The target is peptide-methionine (S)-S-oxide reductase from Chlamydomonadales.

Target sequence: MPEASFAKLPGVVKTRVGYTGGSRPNPTYESVCAGDGHTEAMRVWFDPAIISYEDLLKQFFREHDPTQKSKCQYKSAVWYHSEAQRTALAAVMKELEGKYRVRLATTVDPAGDWWDAEEYHQKYIEKSMMRRGSAGWW

Starting nanobody, numbered sequentially along the chain: EVQLVESGGGLVQPGGSLRLSCAASGGSVSSSPIGWFRQAPGKEREFVAAIHQRFGLTAYADSVKGRFTISADNSKNTAYLQMNSLKPEDTAVYYCAKKRTRTSDDWGQGTLVTVSS

Predicted starting complex, target first:
């Protein structure tokens, strides 16, 4: 759902759905659904000359409820790839928490191992966003 | 998670008006997008309108622009859809939905709107 929204943004080069955040190697859609500790996530490649990391973060936070806790597979989470990203993320989260007097449930961790989701799952997510549901909102 | 209860549906003549309400509990109407979808008999569910109050964003399907207005009232934890200039093609079950995770939403049970003379 957020994956299709990100793919449409100017400056976003590529997106992929995958699994990360757990310790078990070679997760599958089925093992993640069964609670193997991984989160279903999206990896976004972008051109910072066209779109800022902060703008990507704001898009992320507007497309779901970051104040609700969810099971590990679907939790609100950001994995950062640099100290600059960590700092920017902390600032955005602090701004949102302060402005709206809320506590975000979003987890923040350094990026670790990544596994691409199966091609059928990539396609299913893409079709789902085009047909109905969360992805069809904006 | 968040429970959504729609109300305000009914029978109305073409050109008439209705206001739908979506009362939320277990979460705030302003913490993520909340909106309305509709499904006419034999058709796929389609987007109608959405609001993200904290980000000041609204969106409308082309078929309802200028006739429908979405709003939210934080003090009542309720979203509203004001429907004016109703047409027979607006006849549908209207569902309230609120985004929960990146891949899932919370949904109400629906309220029927019938526009007929």
């Amino acid at each position: 759902m957020p994956e299709a929204s990100f793919a449409k943004l100017p400056g976003v080069v590529k997106t992929r759905v995958g699994y990360t955040g757990g310790s078990r190697p070679n997760p599958t859609y089925e093992s993640v659904c069964a609670g193997d500790g991984h989160t279903e996530a999206m990896r976004v490649w972008f051109d910072p000359a066209i779109i800022s990391y902060e703008d990507l973060l704001k898009q992320f936070f507007r497309e779901h409820d970051p104040t609700q806790k969810s099971k590990c597979q679907y939790k609100s989470a950001v994995w950062y790839h640099s100290e600059a990203q960590r700092t920017a993320l902390a600032a955005v989260m602090k701004e949102l928490e302060g402005k709206y007097r809320v506590r975000l449930a979003t987890t923040v961790d350094p990026a670790g191992d990544w596994w691409d989701a199966e091609e059928y799952h990539q396609k299913y997510i893409e079709k789902s966003m085009m047909r109905r549901g969360s992805a069809g909102w904006w | 998670e968040v429970q959504l209860v729609e109300s305000g549906g009914g029978l109305v003549q073409p050109g008439g008006s209705l206001r739908l309400s979506c009362a939320a509990s277990g979460g705030s109407v302003s913490s993520s997008p909340i909106g309305w979808f509709r499904q006419a008999p034999g058709k796929e569910r389609e987007f109608v309108a959405a609001i993200h109050q904290r980000f000041g964003l609204t969106a409308y399907a082309d078929s309802v622009k200028g006739r429908f207005t979405i709003s939210a009232d934080n003090s009542k934890n309720t979203a509203y859809l004001q429907m004016n200039s109703l047409k027979p093609e607006d006849t549908a079950v209207y569902y309230c939905a609120k985004k929960r995770t990146r891949t899932s939403d919370d949904w109400g049970q629906g309220t029927l709107v019938t526009v007929s003379s």

All structures and outcomes here are computed rather than measured, with each change's effect inferred from a prediction of the interface.

## Variant 1: positions 57 and 58

Q: In the binder's CDR2 loop, Leu57 rests against target Arg62 and Trp138, and Thr58 grazes Trp138. Is it correct that Leu57Phe with Thr58Val is predicted to outperform the starting design?

A: No, it is predicted to underperform badly, so the start remains the running best. No reliable pose emerges, leaving the cause unclear.

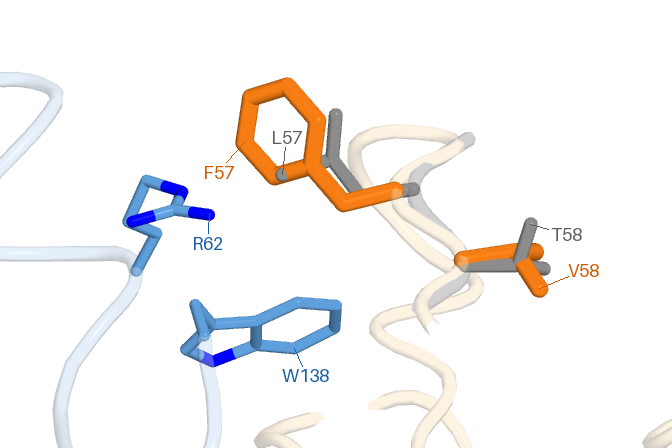
Leu57Phe and Thr58Val overlaid on the earlier pose near target Arg62 and Trp138, with old side chains gray, new ones orange and target residues blue. Here and below, any dashes link polar atoms that lie close in one sampled model; a bond that most other predictions lack is treated as absent in the text.

## Variant 2: positions 35, 50 and 55

Q: Binder Gly35 grazes target Trp137, Ala50 lies against Trp137 and Trp138, and Phe55 meets Arg62. With Gly35Trp, Ala50Ile and Phe55Ala, would the modelled grip be firmer?

A: No, far less firm, and the model cannot place the binder confidently. Added bulk may crowd the target's tryptophans, while alanine removes a broad packing surface.

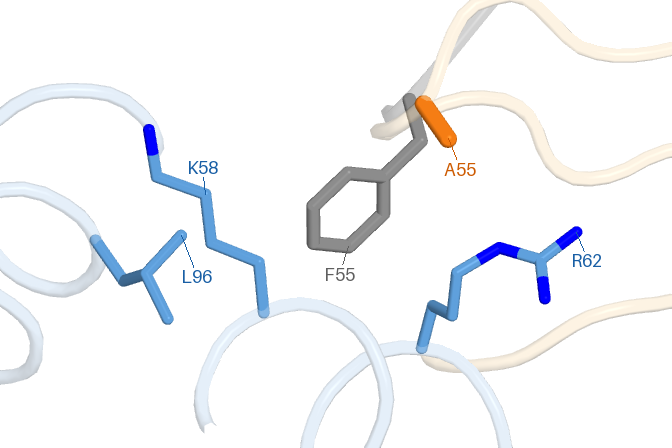
Phe55Ala overlaid on the earlier pose near target Lys58, Arg62 and Leu96.

## Variant 3: positions 31, 52 and 54

Q: Binder Ser31 hydrogen-bonds to target Asp65, His52 touches Arg62 and Trp138, and Arg54 contacts target Tyr100, including a backbone hydrogen bond. Evaluate Ser31Gln, His52Tyr and Arg54Leu: better, worse or equivalent?

A: A much worse binder in prediction. Without a dependable pose, the contacts cannot say which change is responsible.

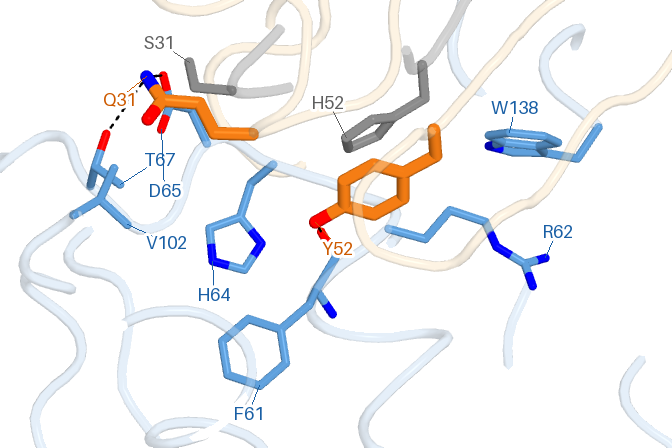
Ser31Gln and His52Tyr with target Arg62, Asp65 and Trp138.

## Variant 4: positions 54 and 100

Q: Binder Arg54 leans on target Tyr100, and Arg100 in CDR3 makes a backbone-to-backbone hydrogen bond with target Asp65. Rank Arg54Ala with Arg100Lys against the running best: which is predicted to bind more strongly?

A: The variant appears stronger and becomes the running best. Ala54 still touches target Tyr100, but its backbone now bonds to target Lys99; binder Lys100 keeps the Asp65 bond. Binder Ser31 and Phe55 gain contact with target Tyr100 and Leu96, respectively. Removing a long, positive side chain near target Lys99 may help the loop settle, though neither change is isolated.

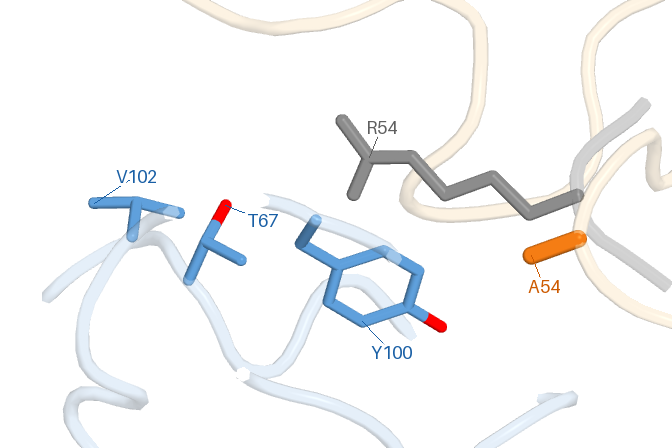
Arg54Ala with target Thr67, Tyr100 and Val102.

## Variant 5: positions 32, 54 and 102

Q: Binder Ser32 touches target Asp65, Ala54 bonds to target Lys99, and Arg102 forms a salt bridge with Glu40. Do Ser32Ala, Ala54Pro and Arg102Asn leave predicted binding intact?

A: No, they impair it severely. Ala32 still meets Asp65, but Pro54 lies against target Leu96 and Tyr100 without the backbone bond, and Asn102 trades the salt bridge for contact with target Pro2. Binder Thr101 also leaves target Tyr74. The lost polar links may contribute.

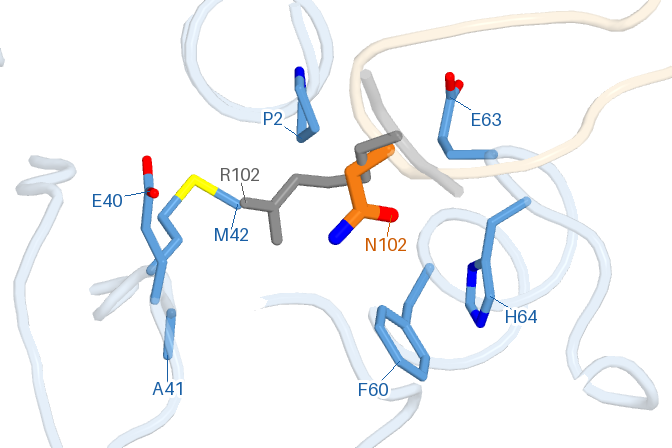
Arg102Asn with target Pro2, Glu40 and His64.

## Variant 6: positions 100 to 102

Q: Binder Lys100 bonds to target Asp65, Thr101 sits against Tyr74, and Arg102 pairs with Glu40. Is the variant with Lys100Arg, Thr101Ile and Arg102Ser a stronger binder in the model?

A: No, a far weaker one, with no trustworthy pose. Arg100 was accommodated at the start, so suspicion falls on the other two changes.

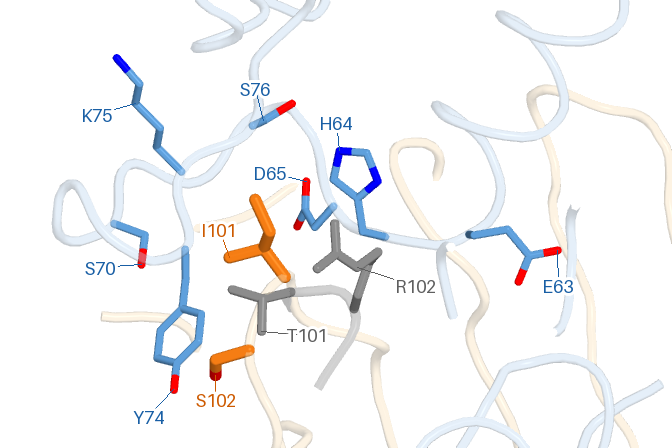
Thr101Ile and Arg102Ser with target His64, Asp65 and Tyr74.

## Variant 7: positions 55, 97 and 103

Q: Binder Phe55 lies against target Lys58, Arg62 and Leu96, Ala97 touches Trp137, and Thr103 grazes Tyr74. Is it correct that Phe55Tyr, Ala97Phe and Thr103Val together are predicted to outperform the running best?

A: No, they fall far short. Tyr55 bonds to the backbone of target Lys58 but loses Leu96, and Val103 meets target Tyr74 and Met129. Phe97 stays against target Trp137, yet binder Asp105 and Ala59 lose Trp137 and Trp138, respectively. The added ring may dislodge this tryptophan pair.

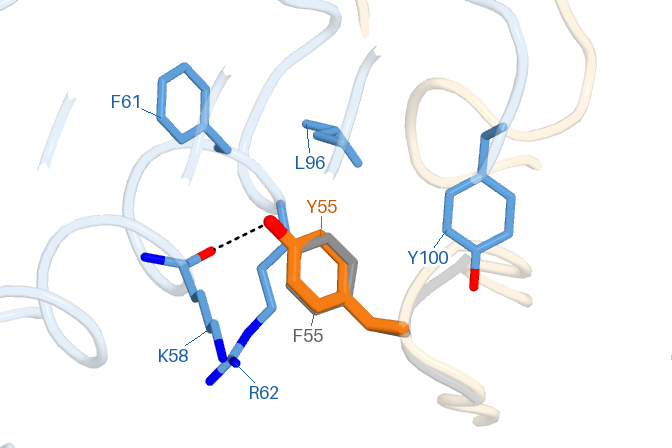
Phe55Tyr with target Lys58, Arg62 and Leu96.

## Variant 8: positions 31 and 103

Q: Ser31 in CDR1 bonds to target Asp65 and touches target Tyr100, while binder Thr103 only skims Tyr74. With Ser31Thr and Thr103Tyr, would the modelled grip be firmer?

A: Yes, firmer, and both changes carry forward. Thr31 keeps the old contacts, adding target Thr67 and a backbone bond to Tyr100. Tyr103 lies against target Tyr74 and hydrogen-bonds to Glu40. Each retains a hydroxyl while offering more packing surface, so either could contribute.

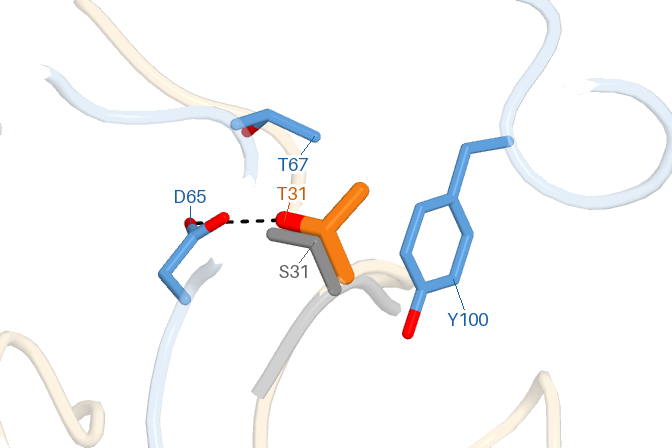
Ser31Thr with target Asp65, Thr67 and Tyr100.

## Variant 9: positions 54 and 57

Q: Binder Ala54 contacts target Lys99 and Tyr100, and Leu57 touches Trp138. Evaluate Ala54Gln with Leu57Asp: better, worse or equivalent?

A: About equivalent in prediction, so neither is kept. Asp57 retains target Trp138 and forms a salt bridge with Arg62. Gln54 touches target Lys99 and Tyr100 but loses the backbone bond. The effects may cancel, or both may be small.

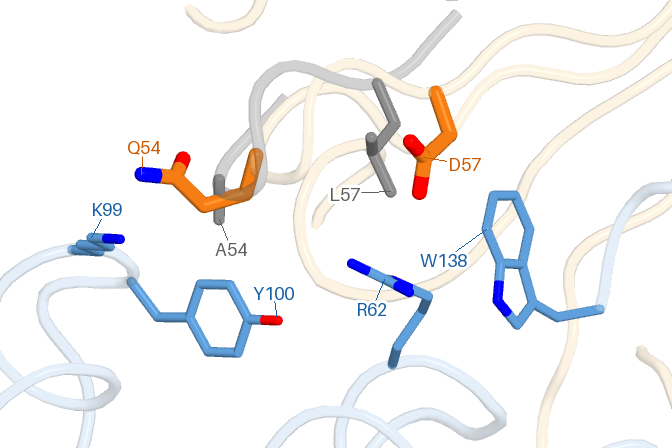
Leu57Asp and Ala54Gln with target Arg62, Lys99, Tyr100 and Trp138.

## Variant 10: positions 31 and 102

Q: Binder Thr31 bonds to target Asp65 and Tyr100, while Arg102 now only brushes Met42 and His64. Rank Thr31Asn with Arg102Phe against the running best: which is predicted to bind more strongly?

A: The running best. Asn31 exchanges both bonds for one to target Thr67. Phe102 reaches target Phe6 and Glu63, but binder Tyr103 loses its bond to Glu40. The new packing apparently fails to repay the lost hydrogen bonds.

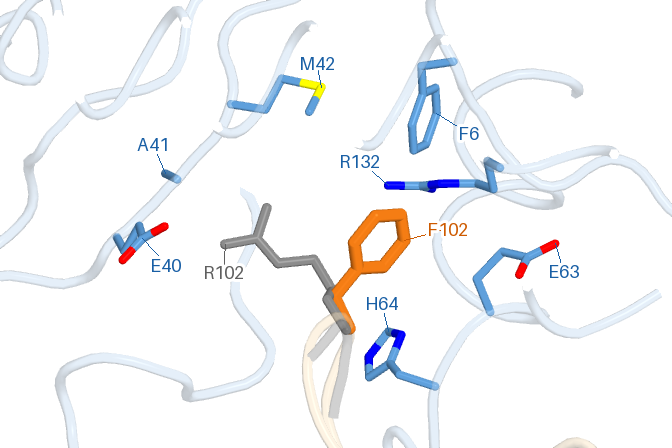
Arg102Phe with target Phe6, Glu40 and Glu63.

## Variant 11: positions 55 and 101

Q: Binder Phe55 spans target Lys58, Arg62 and Leu96, and Thr101 touches Tyr74. Do Phe55Trp and Thr101Ile leave predicted binding intact?

A: No, they weaken it greatly. Trp55 loses target Leu96, and Ile101 moves from target Tyr74 to His64. Backbone bonds from binder Gly26 to target Gln68 and binder Ala54 to target Lys99 also vanish, suggesting that the extra bulk shifts the binder.

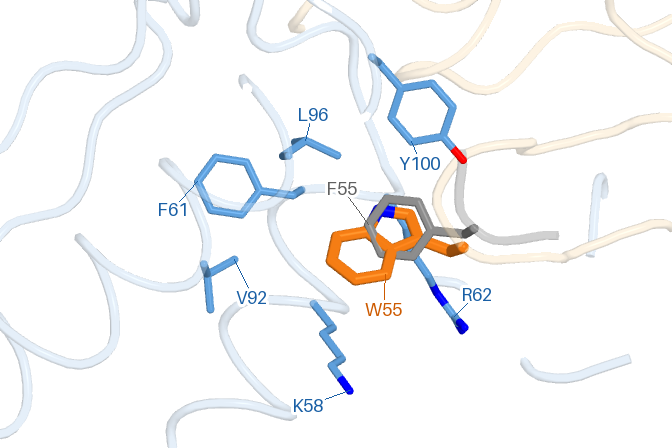
Phe55Trp with target Lys58, Arg62 and Leu96.

## Variant 12: positions 52 and 105

Q: Binder His52 sits against target Arg62 and Trp138, and Asp105 hydrogen-bonds to Trp137. Is His52Gly with Asp105Asn a stronger binder in the model?

A: No, a much weaker one. Gly52 makes no lasting contact, and Asn105 touches target Trp137 without the bond. Glycine probably leaves a gap, and a neutral amide generally accepts hydrogen bonds less strongly than a carboxylate.

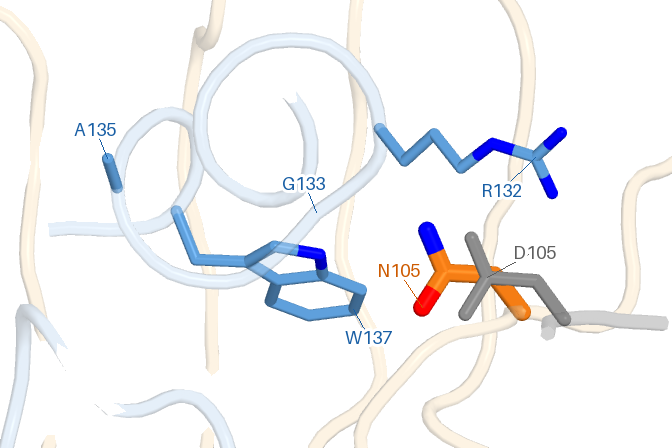
Asp105Asn with target Arg132 and Trp137.

## Variant 13: positions 26 and 32

Q: Binder Gly26 makes a backbone bond to target Gln68, and Ser32 rests on Asp65. Is it correct that Gly26Tyr with Ser32Gly is predicted to outperform the running best?

A: No, it underperforms by a wide margin. Tyr26 touches target Gln68 without the bond, and Gly32 only skims target His64 and Asp65. Removing one glycine and introducing another may reshape CDR1.

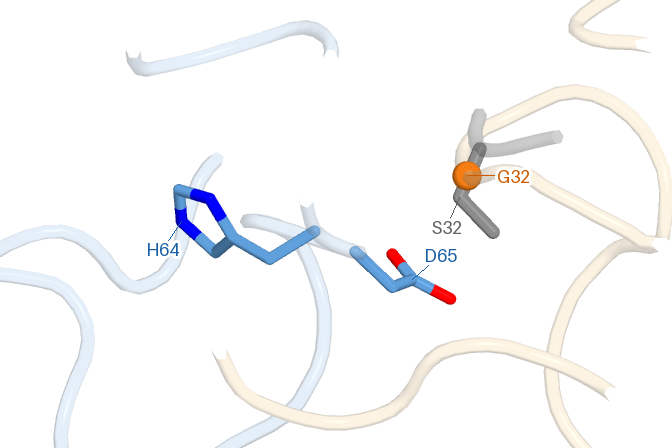
Ser32Gly with target His64 and Asp65.

## Variant 14: positions 27, 35 and 99

Q: Binder Gly27 grazes target Gln68, Gly35 grazes Trp137, and binder Lys99 lies against that tryptophan. With Gly27Asn, Gly35Pro and Lys99Pro, would the modelled grip be firmer?

A: No, much less firm, and no convincing pose appears. Prolines restrict the backbone and cannot donate its usual hydrogen bond, so they may distort the surface facing target Trp137.

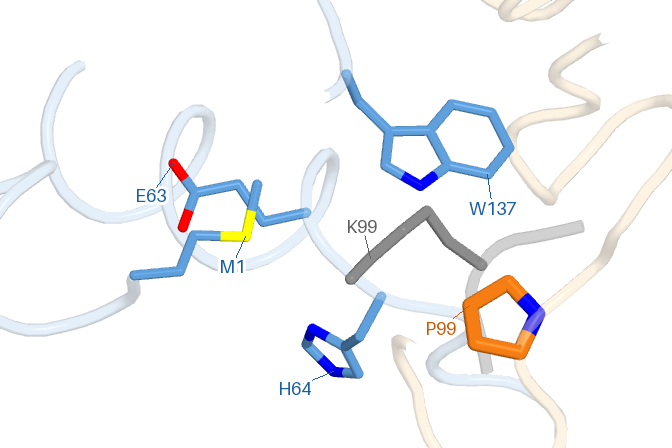
Lys99Pro overlaid on the earlier pose near target Glu63, His64 and Trp137.

## Variant 15: positions 54, 57 and 100

Q: Binder Ala54 contacts target Lys99 and Tyr100, Leu57 touches Trp138, and binder Lys100 bonds to Asp65. Evaluate Ala54Val, Leu57Asp and Lys100Arg: better, worse or equivalent?

A: A better predicted binder, and the new running best. Val54 nestles against target Lys99 and Tyr100, though without the backbone bond. Asp57 pairs with target Arg62, Arg100 keeps the Asp65 bond, and binder His52 gains a hydrogen bond to target Tyr100. Asp57 brought no net gain alongside Gln54, so compact valine or the restored arginine probably contributes.

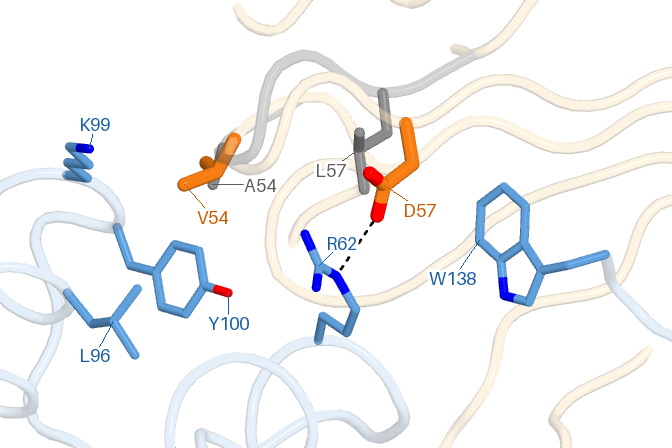
Leu57Asp and Ala54Val with target Arg62, Lys99, Tyr100 and Trp138.

## Variant 16: positions 30 and 55

Q: Binder Ser30 brushes target Tyr100, and Phe55 fits against Lys58, Phe61, Arg62 and Leu96. Rank Ser30Pro with Phe55Tyr against the running best: which is predicted to bind more strongly?

A: The running best, by far. The variant has no reliable pose. Proline may strain CDR1, or tyrosine's hydroxyl may suit this partly hydrophobic site poorly.

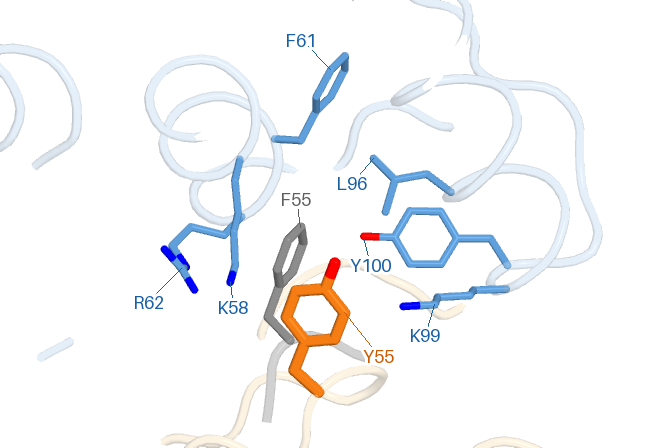
Phe55Tyr overlaid on the earlier pose near target Lys58, Phe61, Arg62 and Leu96.

## What the target wants

Variant 15 is the overall best, with a confidently modelled interface and far better predicted binding than the start. It carries Ser31Thr, Arg54Val, Leu57Asp and Thr103Tyr.

Final sequence: EVQLVESGGGLVQPGGSLRLSCAASGGSVSTSPIGWFRQAPGKEREFVAAIHQVFGDTAYADSVKGRFTISADNSKNTAYLQMNSLKPEDTAVYYCAKKRTRYSDDWGQGTLVTVSS

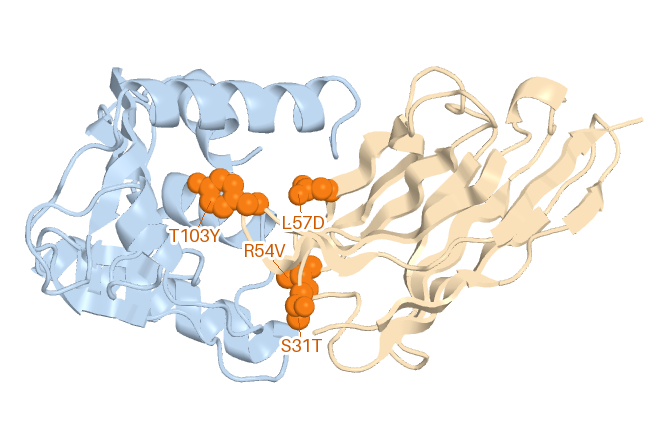
The final complex, with the target pale blue, the binder pale orange and side chains differing from the start as orange spheres.

The predictions favor cradling target Trp137 and Trp138 with binder Pro33, Phe37, Phe47 and His52, small alanines at 50, 59 and 97, and hydrogen-bonding Asp105. Target Asp65 takes a hydroxyl from binder Thr31, a positive charge from Lys98 and a backbone bond from position 100, where lysine and arginine both fit.

Against the target's helices, they favor a compact nonpolar residue at binder position 54 and phenylalanine at 55, with Asp57 complementing target Arg62. Binder Thr101 and Tyr103 cover target Tyr74, with Tyr103 also bonding to Glu40.

They disfavor added bulk around the tryptophans, new prolines or glycines in the loops, and replacing binder Gly26, Phe55, Thr101 or Arg102. Every variant combines changes, so these preferences remain inferences.